# A minibinder against a Rhodobacterales intermediate-associated protein 30 domain

Let's begin with a tryptophan. It sits in a loop of our target, the NADH:ubiquinone oxidoreductase intermediate-associated protein 30 domain-containing protein from Rhodobacterales, and offers a broad ring for packing and an NH for hydrogen bonding.

Here is the target: MRFLNLLRLALVAALFCPTLSFAEGTMIEFPVSEPARWDYFSDQVMGGVSEGRVAFEMVDNQPVLRLTGRVSTANRGGFIQARTELDAPLSDTAQGIVLTVRGNAQPYYLHLRTKWTVLSWQLYQAKFETSETWREVRVPFEAFEPYGRLLRQSFKISDVRSIAIVAFGRDHDADLSVRAIGVY

And here is our 65-residue starting binder: MRIIHIVVPAGDEEAANRFGTRLYRHLRANLPPDVKINVWAGDVENLVVSLEEGLRRARESLRRQ

Predicted starting complex, target first:
């Protein structure tokens, strides 16, 4: 019995130590290296005229998701996006979305959809800025605002079902590269 | 992955929400769970123009094969 307790204590300490050594961020990642996980679409699905694409590239031996195009607000449009569905609910203790991005010094958006926002115009959004160099950007869940006046002001984090990276809301050229995206 | 995009008329947001939600629930109940359903609000006339341009580009892509 005493040796079993010592073995259990040593096992717990060993498991505890390795996880602490790698806790630079207990971040859930949405891999940009898995093209099948990402759906590209534009406002053309609803009659808009924006043009764009998503490419999956290697830059400095790292996979990168690149969203490029020309966004037009004509015909009540104004977006191009790449969206990923979550495999499992987020923890209600998660603080926000973290990205490593490089852009063309334009702002871009994150769109969140929940199990309750079943219509595509029902979403929560937050803006983030980019530079022409790689930057880590942290977007807290508290920064997300409802789009449309009929949504609740807040959402339960574990109810989130999808995350999209969006060029949105004005006429502009989009060029956004994402090297990492996850939850912190 | 299969995605179905469906457009309902824009206009009164409350009416679009009611109709769109009813449509979504009906489709969700009758389609396999691995089919994604996206319901959009839009101008039907502008959608026809956008679809025609999309078909033109698709035909161009096929000619390159």
């Amino acid at each position: 019995m005493r040796f079993l307790n010592l073995l259990r204590l040593a096992l717990v300490a060993a498991l505890f130590c390795p996880t602490l050594s790698f806790a630079e961020g207990t971040m859930i990642e949405f891999p940009v290296s898995e093209p099948a996980r990402w759906d590209y679409f534009s406002d053309q699905v609803m009659g808009g005229v924006s043009e764009g694409r998503v490419a999956f590239e290697m830059v400095d031996n790292q996979p990168v998701l690149r969203l490029t195009g020309r966004v037009s607000t004509a015909n009540r449009g104004g977006f191009i996006q790449a969206r990923t569905e979550l495999d499992a609910p987020l923890s209600d203790t998660a603080q926000g979305i973290v990205l490593t991005v490089r852009g063309n010094a334009q702002p871009y958006y994150l769109h969140l959809r929940t199990k309750w926002t079943v219509l595509s115009w029902q979403l929560y959004q937050a803006k983030f800025e980019t530079s022409e160099t790689w930057r880590e950007v942290r977007v807290p869940f508290e920064a997300f605002e409802p789009y449309g006046r009929l949504l609740r002001q807040s959402f339960k984090i574990s109810d989130v079902r999808s995350i999209a990276i969006v060029a949105f809301g004005r006429d502009h050229d989009a060029d956004l590269s994402v090297r990492a995206i996850g939850v912190y | 992955m299969r995605i179905i995009h469906i457009v309902v008329p824009a206009g009164d947001e409350e009416a679009a929400n009611r109709f769109g939600t009813r449509l979504y629930r009906h489709l969700r109940a009758n389609l396999p769970p691995d089919v994604k359903i996206n319901v959009w609000a839009g101008d039907v006339e502008n959608l026809v123009v956008s679809l025609e341009e999309g078909l033109r580009r698709a035909r161009e892509s096929l000619r390159r094969q």

That tryptophan is W121. The binder surrounds it with V8, A16, N17, V39 and A41, while its second strand hydrogen-bonds to target S120. Nearby, binder W40 lies against target F41, V45, M46 and F79.

Every structure and binding effect we discuss is computed, and none is measured. Each variant is built from the best design so far, which we call the parent.

## E13A and D43Y

The predicted effect of E13A with D43Y is weaker binding. In the parent, E13 on the first helix rests against target L150, and loop residue D43 grazes target M46. The variant has no reliable placement, so we cannot separate the loss of two acids from the arrival of a bulky ring.

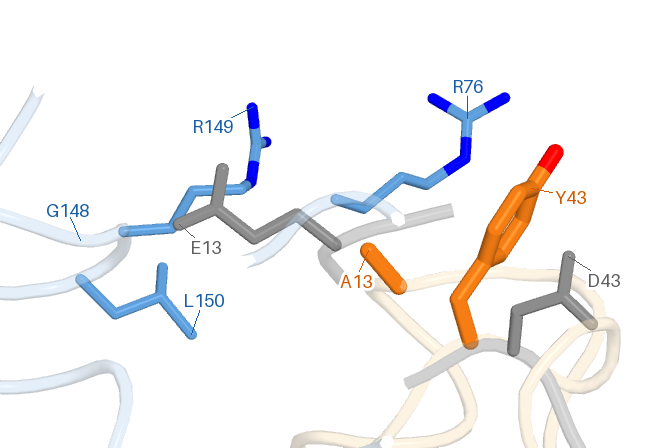
E13A and D43Y near target R76, R149 and L150, with old side chains gray, new ones orange and target residues blue. Here and below, any dashes link polar atoms that lie close in one sampled model; the description keeps to bonds found in a majority of the models.

## E13A

Now take E13A alone: predicted binding is on par with the parent's. Alanine only brushes target L150, so the glutamate's fuller contact seems dispensable here. That points to D43Y, alone or in combination, for the previous loss. We keep the parent.

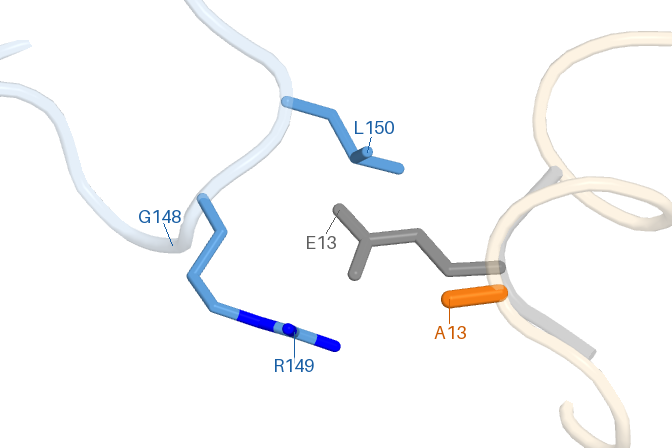
E13A beside target G148, R149 and L150.

## S50A and R57K

Built from the same parent, the S50A and R57K variant is the weaker binder in the model, and its position is uncertain. Binder S50 normally touches target G47 and hydrogen-bonds to the G48 backbone, which needs its hydroxyl. R57, on the second helix, forms a salt bridge with target E51 that the shorter lysine might not reproduce. Either edit could be responsible.

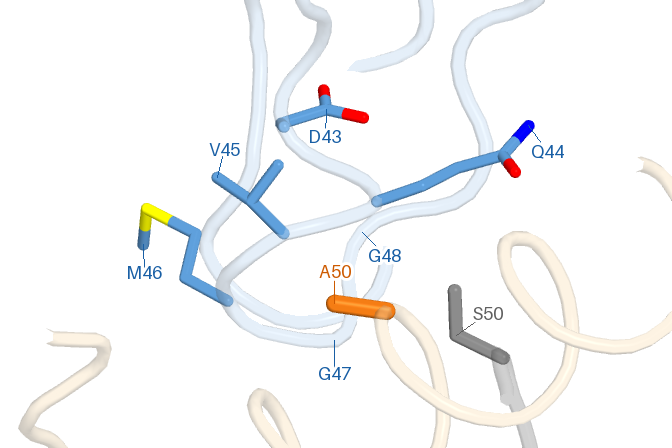
S50A laid onto the parent's pose, near target G47 and G48.

## E13A and D43S

With E13A and D43S, binding is expected to weaken. Again there is no dependable complex to inspect. Since E13A alone is tolerated, and both a large and a small replacement for binder D43 fare poorly beside it, I suspect the missing charge more than size. The parent's faint contact with target M46 does not explain this.

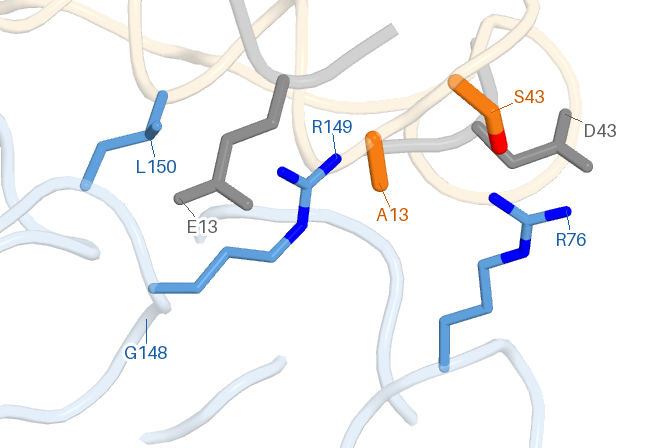
E13A and D43S laid onto the parent's pose, near target R76, R149 and L150.

## L47V and S50E

For L47V with S50E, computed binding falls below the parent's. Both loop residues originally meet target G47, and L47 also reaches M46. Valine may be too short, or glutamate may fit badly against the target backbone; the model cannot settle on a pose that would tell us.

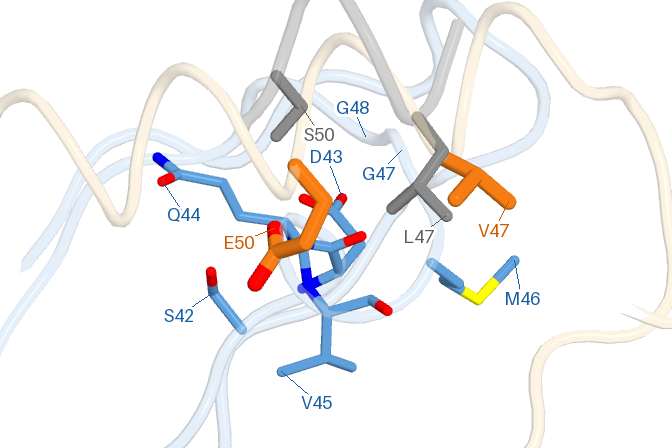
L47V and S50E laid onto the parent's pose, near target M46, G47 and G48.

## V7M and N17W

The V7M and N17W variant is a weaker predicted binder than its parent. V7, on the first strand, only skims target V45 and M46, whereas N17 leans on target L119 and hydrogen-bonds to W121. A tryptophan could break that bond and crowd the loop, but the placement is unreliable and V7M may contribute.

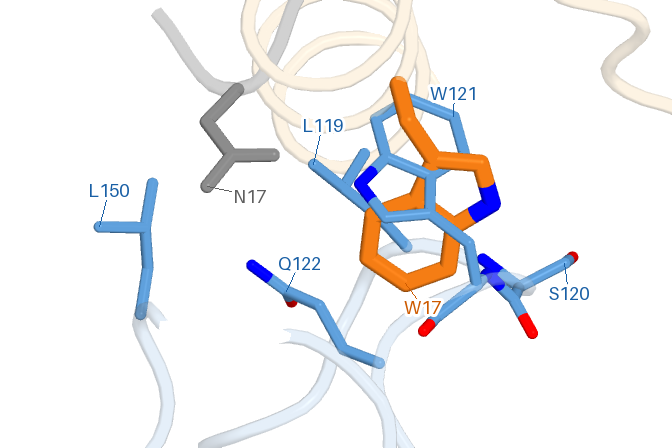
N17W laid onto the parent's pose, near target L119, S120 and W121.

## M1R

The predicted effect of M1R is stronger binding. The N-terminal methionine hardly reaches target D39, while arginine forms a salt bridge with it. That pairing apparently outweighs losses elsewhere: binder N17 leaves target L119, L47 leaves M46, and S50 gives up its bond to G48. This becomes our parent.

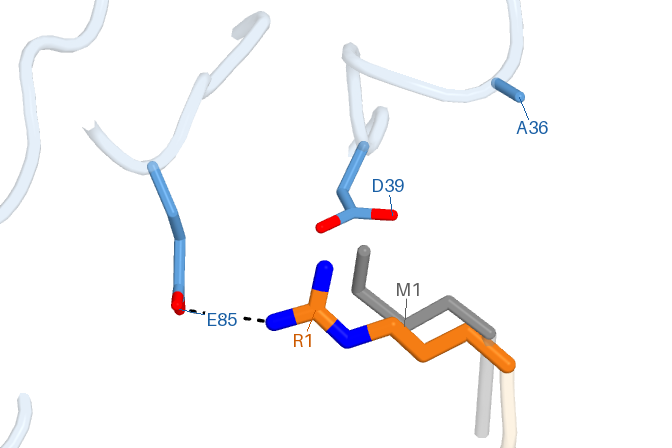
M1R near target A36, D39 and E85.

## A41T, N46R and R57K

Next come A41T, N46R and R57K, and predicted binding is weaker than the new parent's. Binder position 41 still touches target W121, R46 meets target N75 more fully than asparagine does, and neither residue at 57 holds a lasting contact. Nothing in those contacts accounts for the decline.

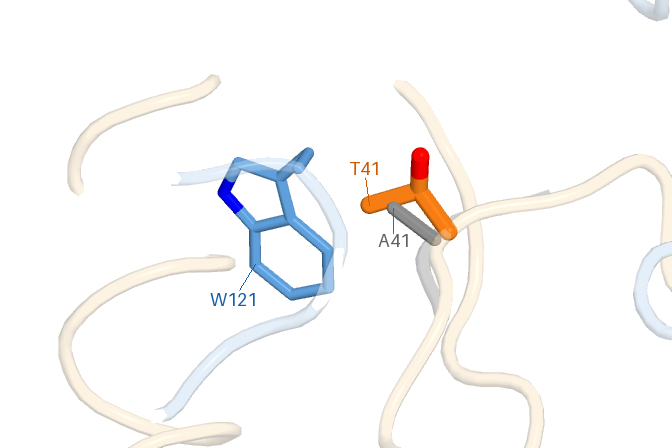
A41T beside target W121.

## A16V and Y24L

The A16V and Y24L variant comes out neither stronger nor weaker in the model. Both positions lie on the first helix and keep their target partners, W121 and V118 respectively, although binder N38 loses its hydrogen bond to target R83. A nonpolar side chain seems sufficient at each. The parent stays.

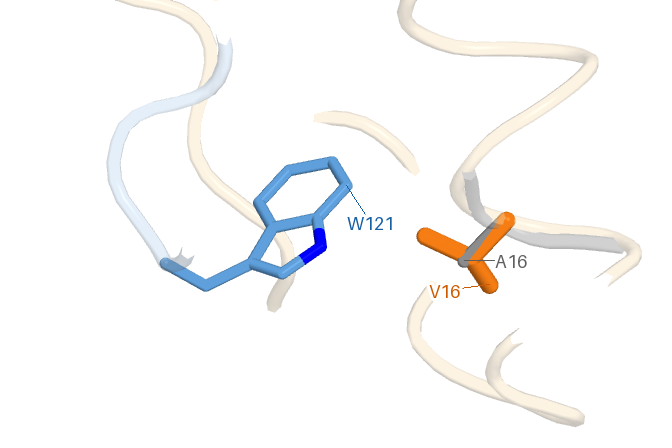
A16V beside target W121.

## A16G, Y24Q and R57N

With A16G, Y24Q and R57N, binding is expected to weaken greatly, and no credible pose remains. Glycine removes the methyl facing target W121 and can destabilize a helix, while glutamine offers a polar group to the nonpolar target V118. Binder R57 has no persistent contact to lose, so I suspect the first two, though none is isolated.

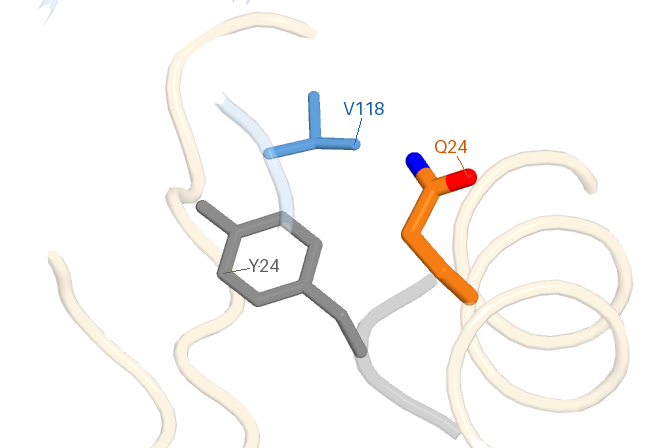
Y24Q near target V118.

## H5M

For H5M, computed binding is far below the parent's. This first-strand histidine rests against target F41 and V45, and with methionine the complex is no longer placed reliably. Being hydrophobic is evidently not enough; the compact, flat ring or its polar nitrogens may matter.

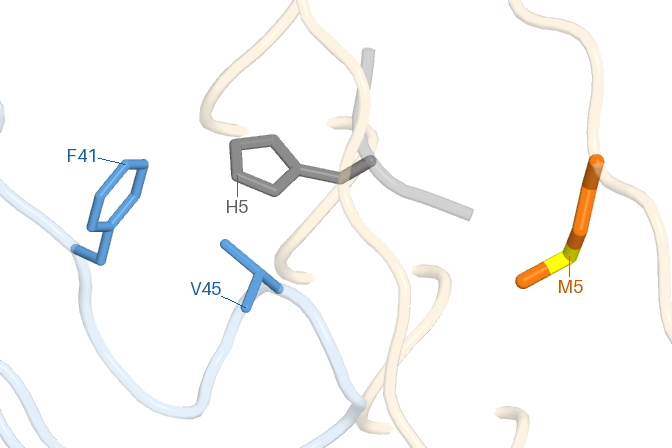
H5M laid onto the parent's pose, beside target F41 and V45.

## H5W, Y24L and N46H

The H5W, Y24L and N46H variant is a much weaker predicted binder, again without a trustworthy pose. Y24L is tolerated alongside A16V, and binder N46 scarcely touches target N75. Suspicion therefore falls on H5W, whose larger ring may not fit against target F41 and V45. That would agree with a specific need for histidine's shape.

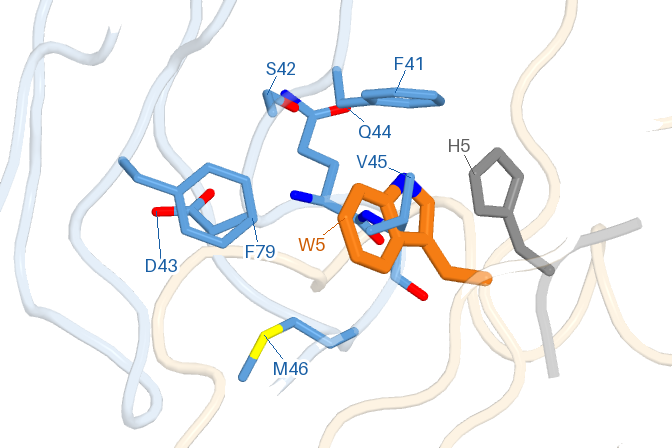
H5W laid onto the parent's pose, near target F41, V45, M46 and F79.

## E13S, E14R and Y24I

Together, E13S, E14R and Y24I are expected to leave binding about where it is. In this parent, E13 binds target R149 through a salt bridge and a hydrogen bond to its backbone, and both glutamates lie against L150. Their replacements only graze L150, but binder D12 takes up contacts with target W121, G148 and the R149 backbone, perhaps compensating. I24 keeps the contact with target V118. We retain the parent.

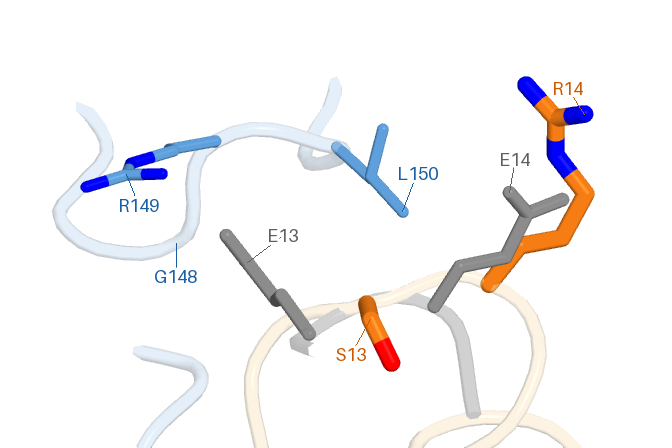
E13S and E14R beside target G148, R149 and L150.

## I3R and V44T

With I3R and V44T, predicted binding is much stronger than the parent's. On the first strand, I3 touches target F41; arginine instead lies along target D39 and forms a salt bridge, despite the like charge of target R83 nearby. In the loop, T44 makes light contact with target M46 and G47, where valine has nothing steady. The salt bridge is the more obvious explanation, but the edits come together, and we carry both forward.

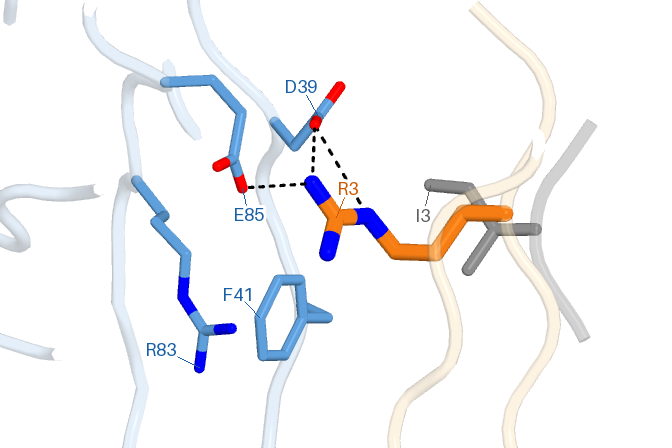
I3R among target D39, F41, R83 and E85.

## A10Q, A41Q and D43E

The A10Q, A41Q and D43E variant is the stronger binder in the model. Q10 reaches from its loop to target R76, a contact alanine lacks, and Q41 preserves the contact with target W121. Binder D43 by now forms a salt bridge with R76; glutamate keeps it and adds a backbone-to-backbone hydrogen bond with target M46. Binder R3 also no longer sits close to target R83. Any of these could help, and all three edits enter the parent.

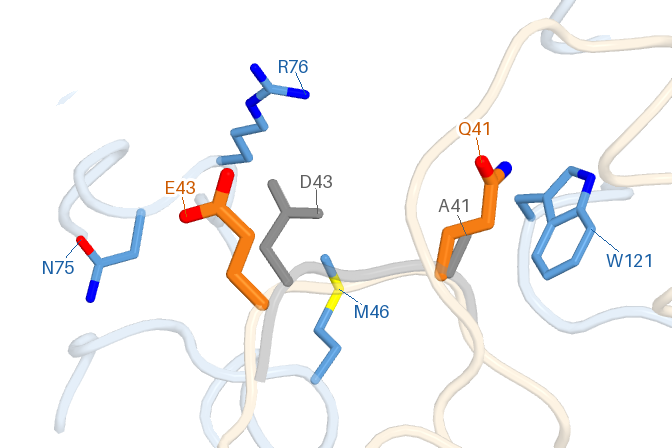
D43E and A41Q near target M46, R76 and W121.

## A16M

The predicted effect of A16M is no real change in binding. Methionine, like alanine in this parent, merely brushes target L119 and W121, so its extra length seems to add little. Elsewhere, binder R3 gains contact with target F41 and a salt bridge with E85 but approaches R83 again, and binder N38 loses its bond to R83. We keep alanine.

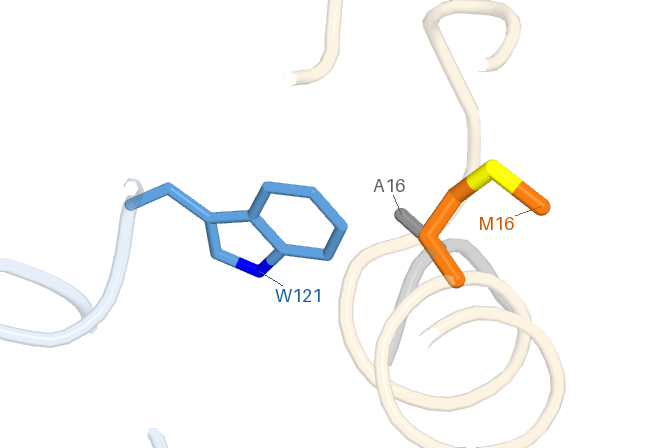
A16M beside target W121.

## What this target wants

Our best design carries M1R, I3R, A10Q, A41Q, D43E and V44T. It is predicted to bind far more strongly than the start, with a confidently modelled interface.

Here is its sequence: RRRIHIVVPQGDEEAANRFGTRLYRHLRANLPPDVKINVWQGETENLVVSLEEGLRRARESLRRQ

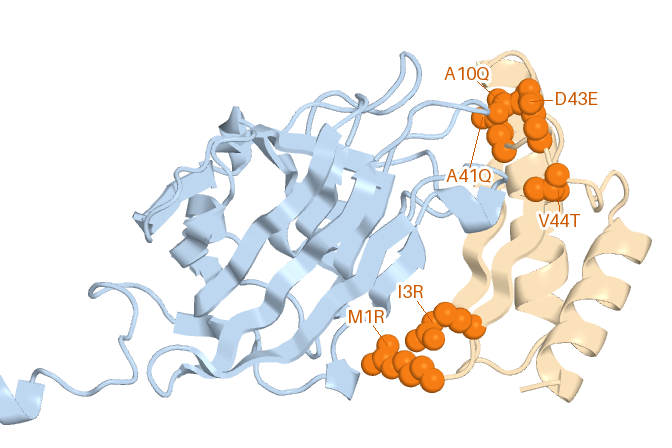
The final complex, with the target pale blue, the binder pale orange and side chains that differ from the start as orange spheres.

So what do the predictions favor? At the center, they retain the binder's second strand: V39 bonded through its backbone to target S120, and W40 against target F41, V45, M46 and F79. Neither was edited, so that advice rests on the structures. Target W121 is enclosed by binder V8, V39 and Q41, with N17 supplying a hydrogen bond. Binder position 5 favors histidine, and position 24 accepts tyrosine, leucine or isoleucine against target V118.

Around that core, the predictions favor complementary charge: arginine near the binder's N-terminus for target D39, K36 for target E85, and an acid at binder position 43 for target R76, with Q10 alongside. In the final model it is R3, rather than R1, that holds D39. Binder E13 pairs with target R149 but appears replaceable.

Finally, the predictions argue against replacing H5 and, less directly, against removing the acid at 43. Because they appear only in combined edits, glycine at 16, glutamine at 24, tryptophan at 17 and substitutions at 50 are more tentative things to avoid.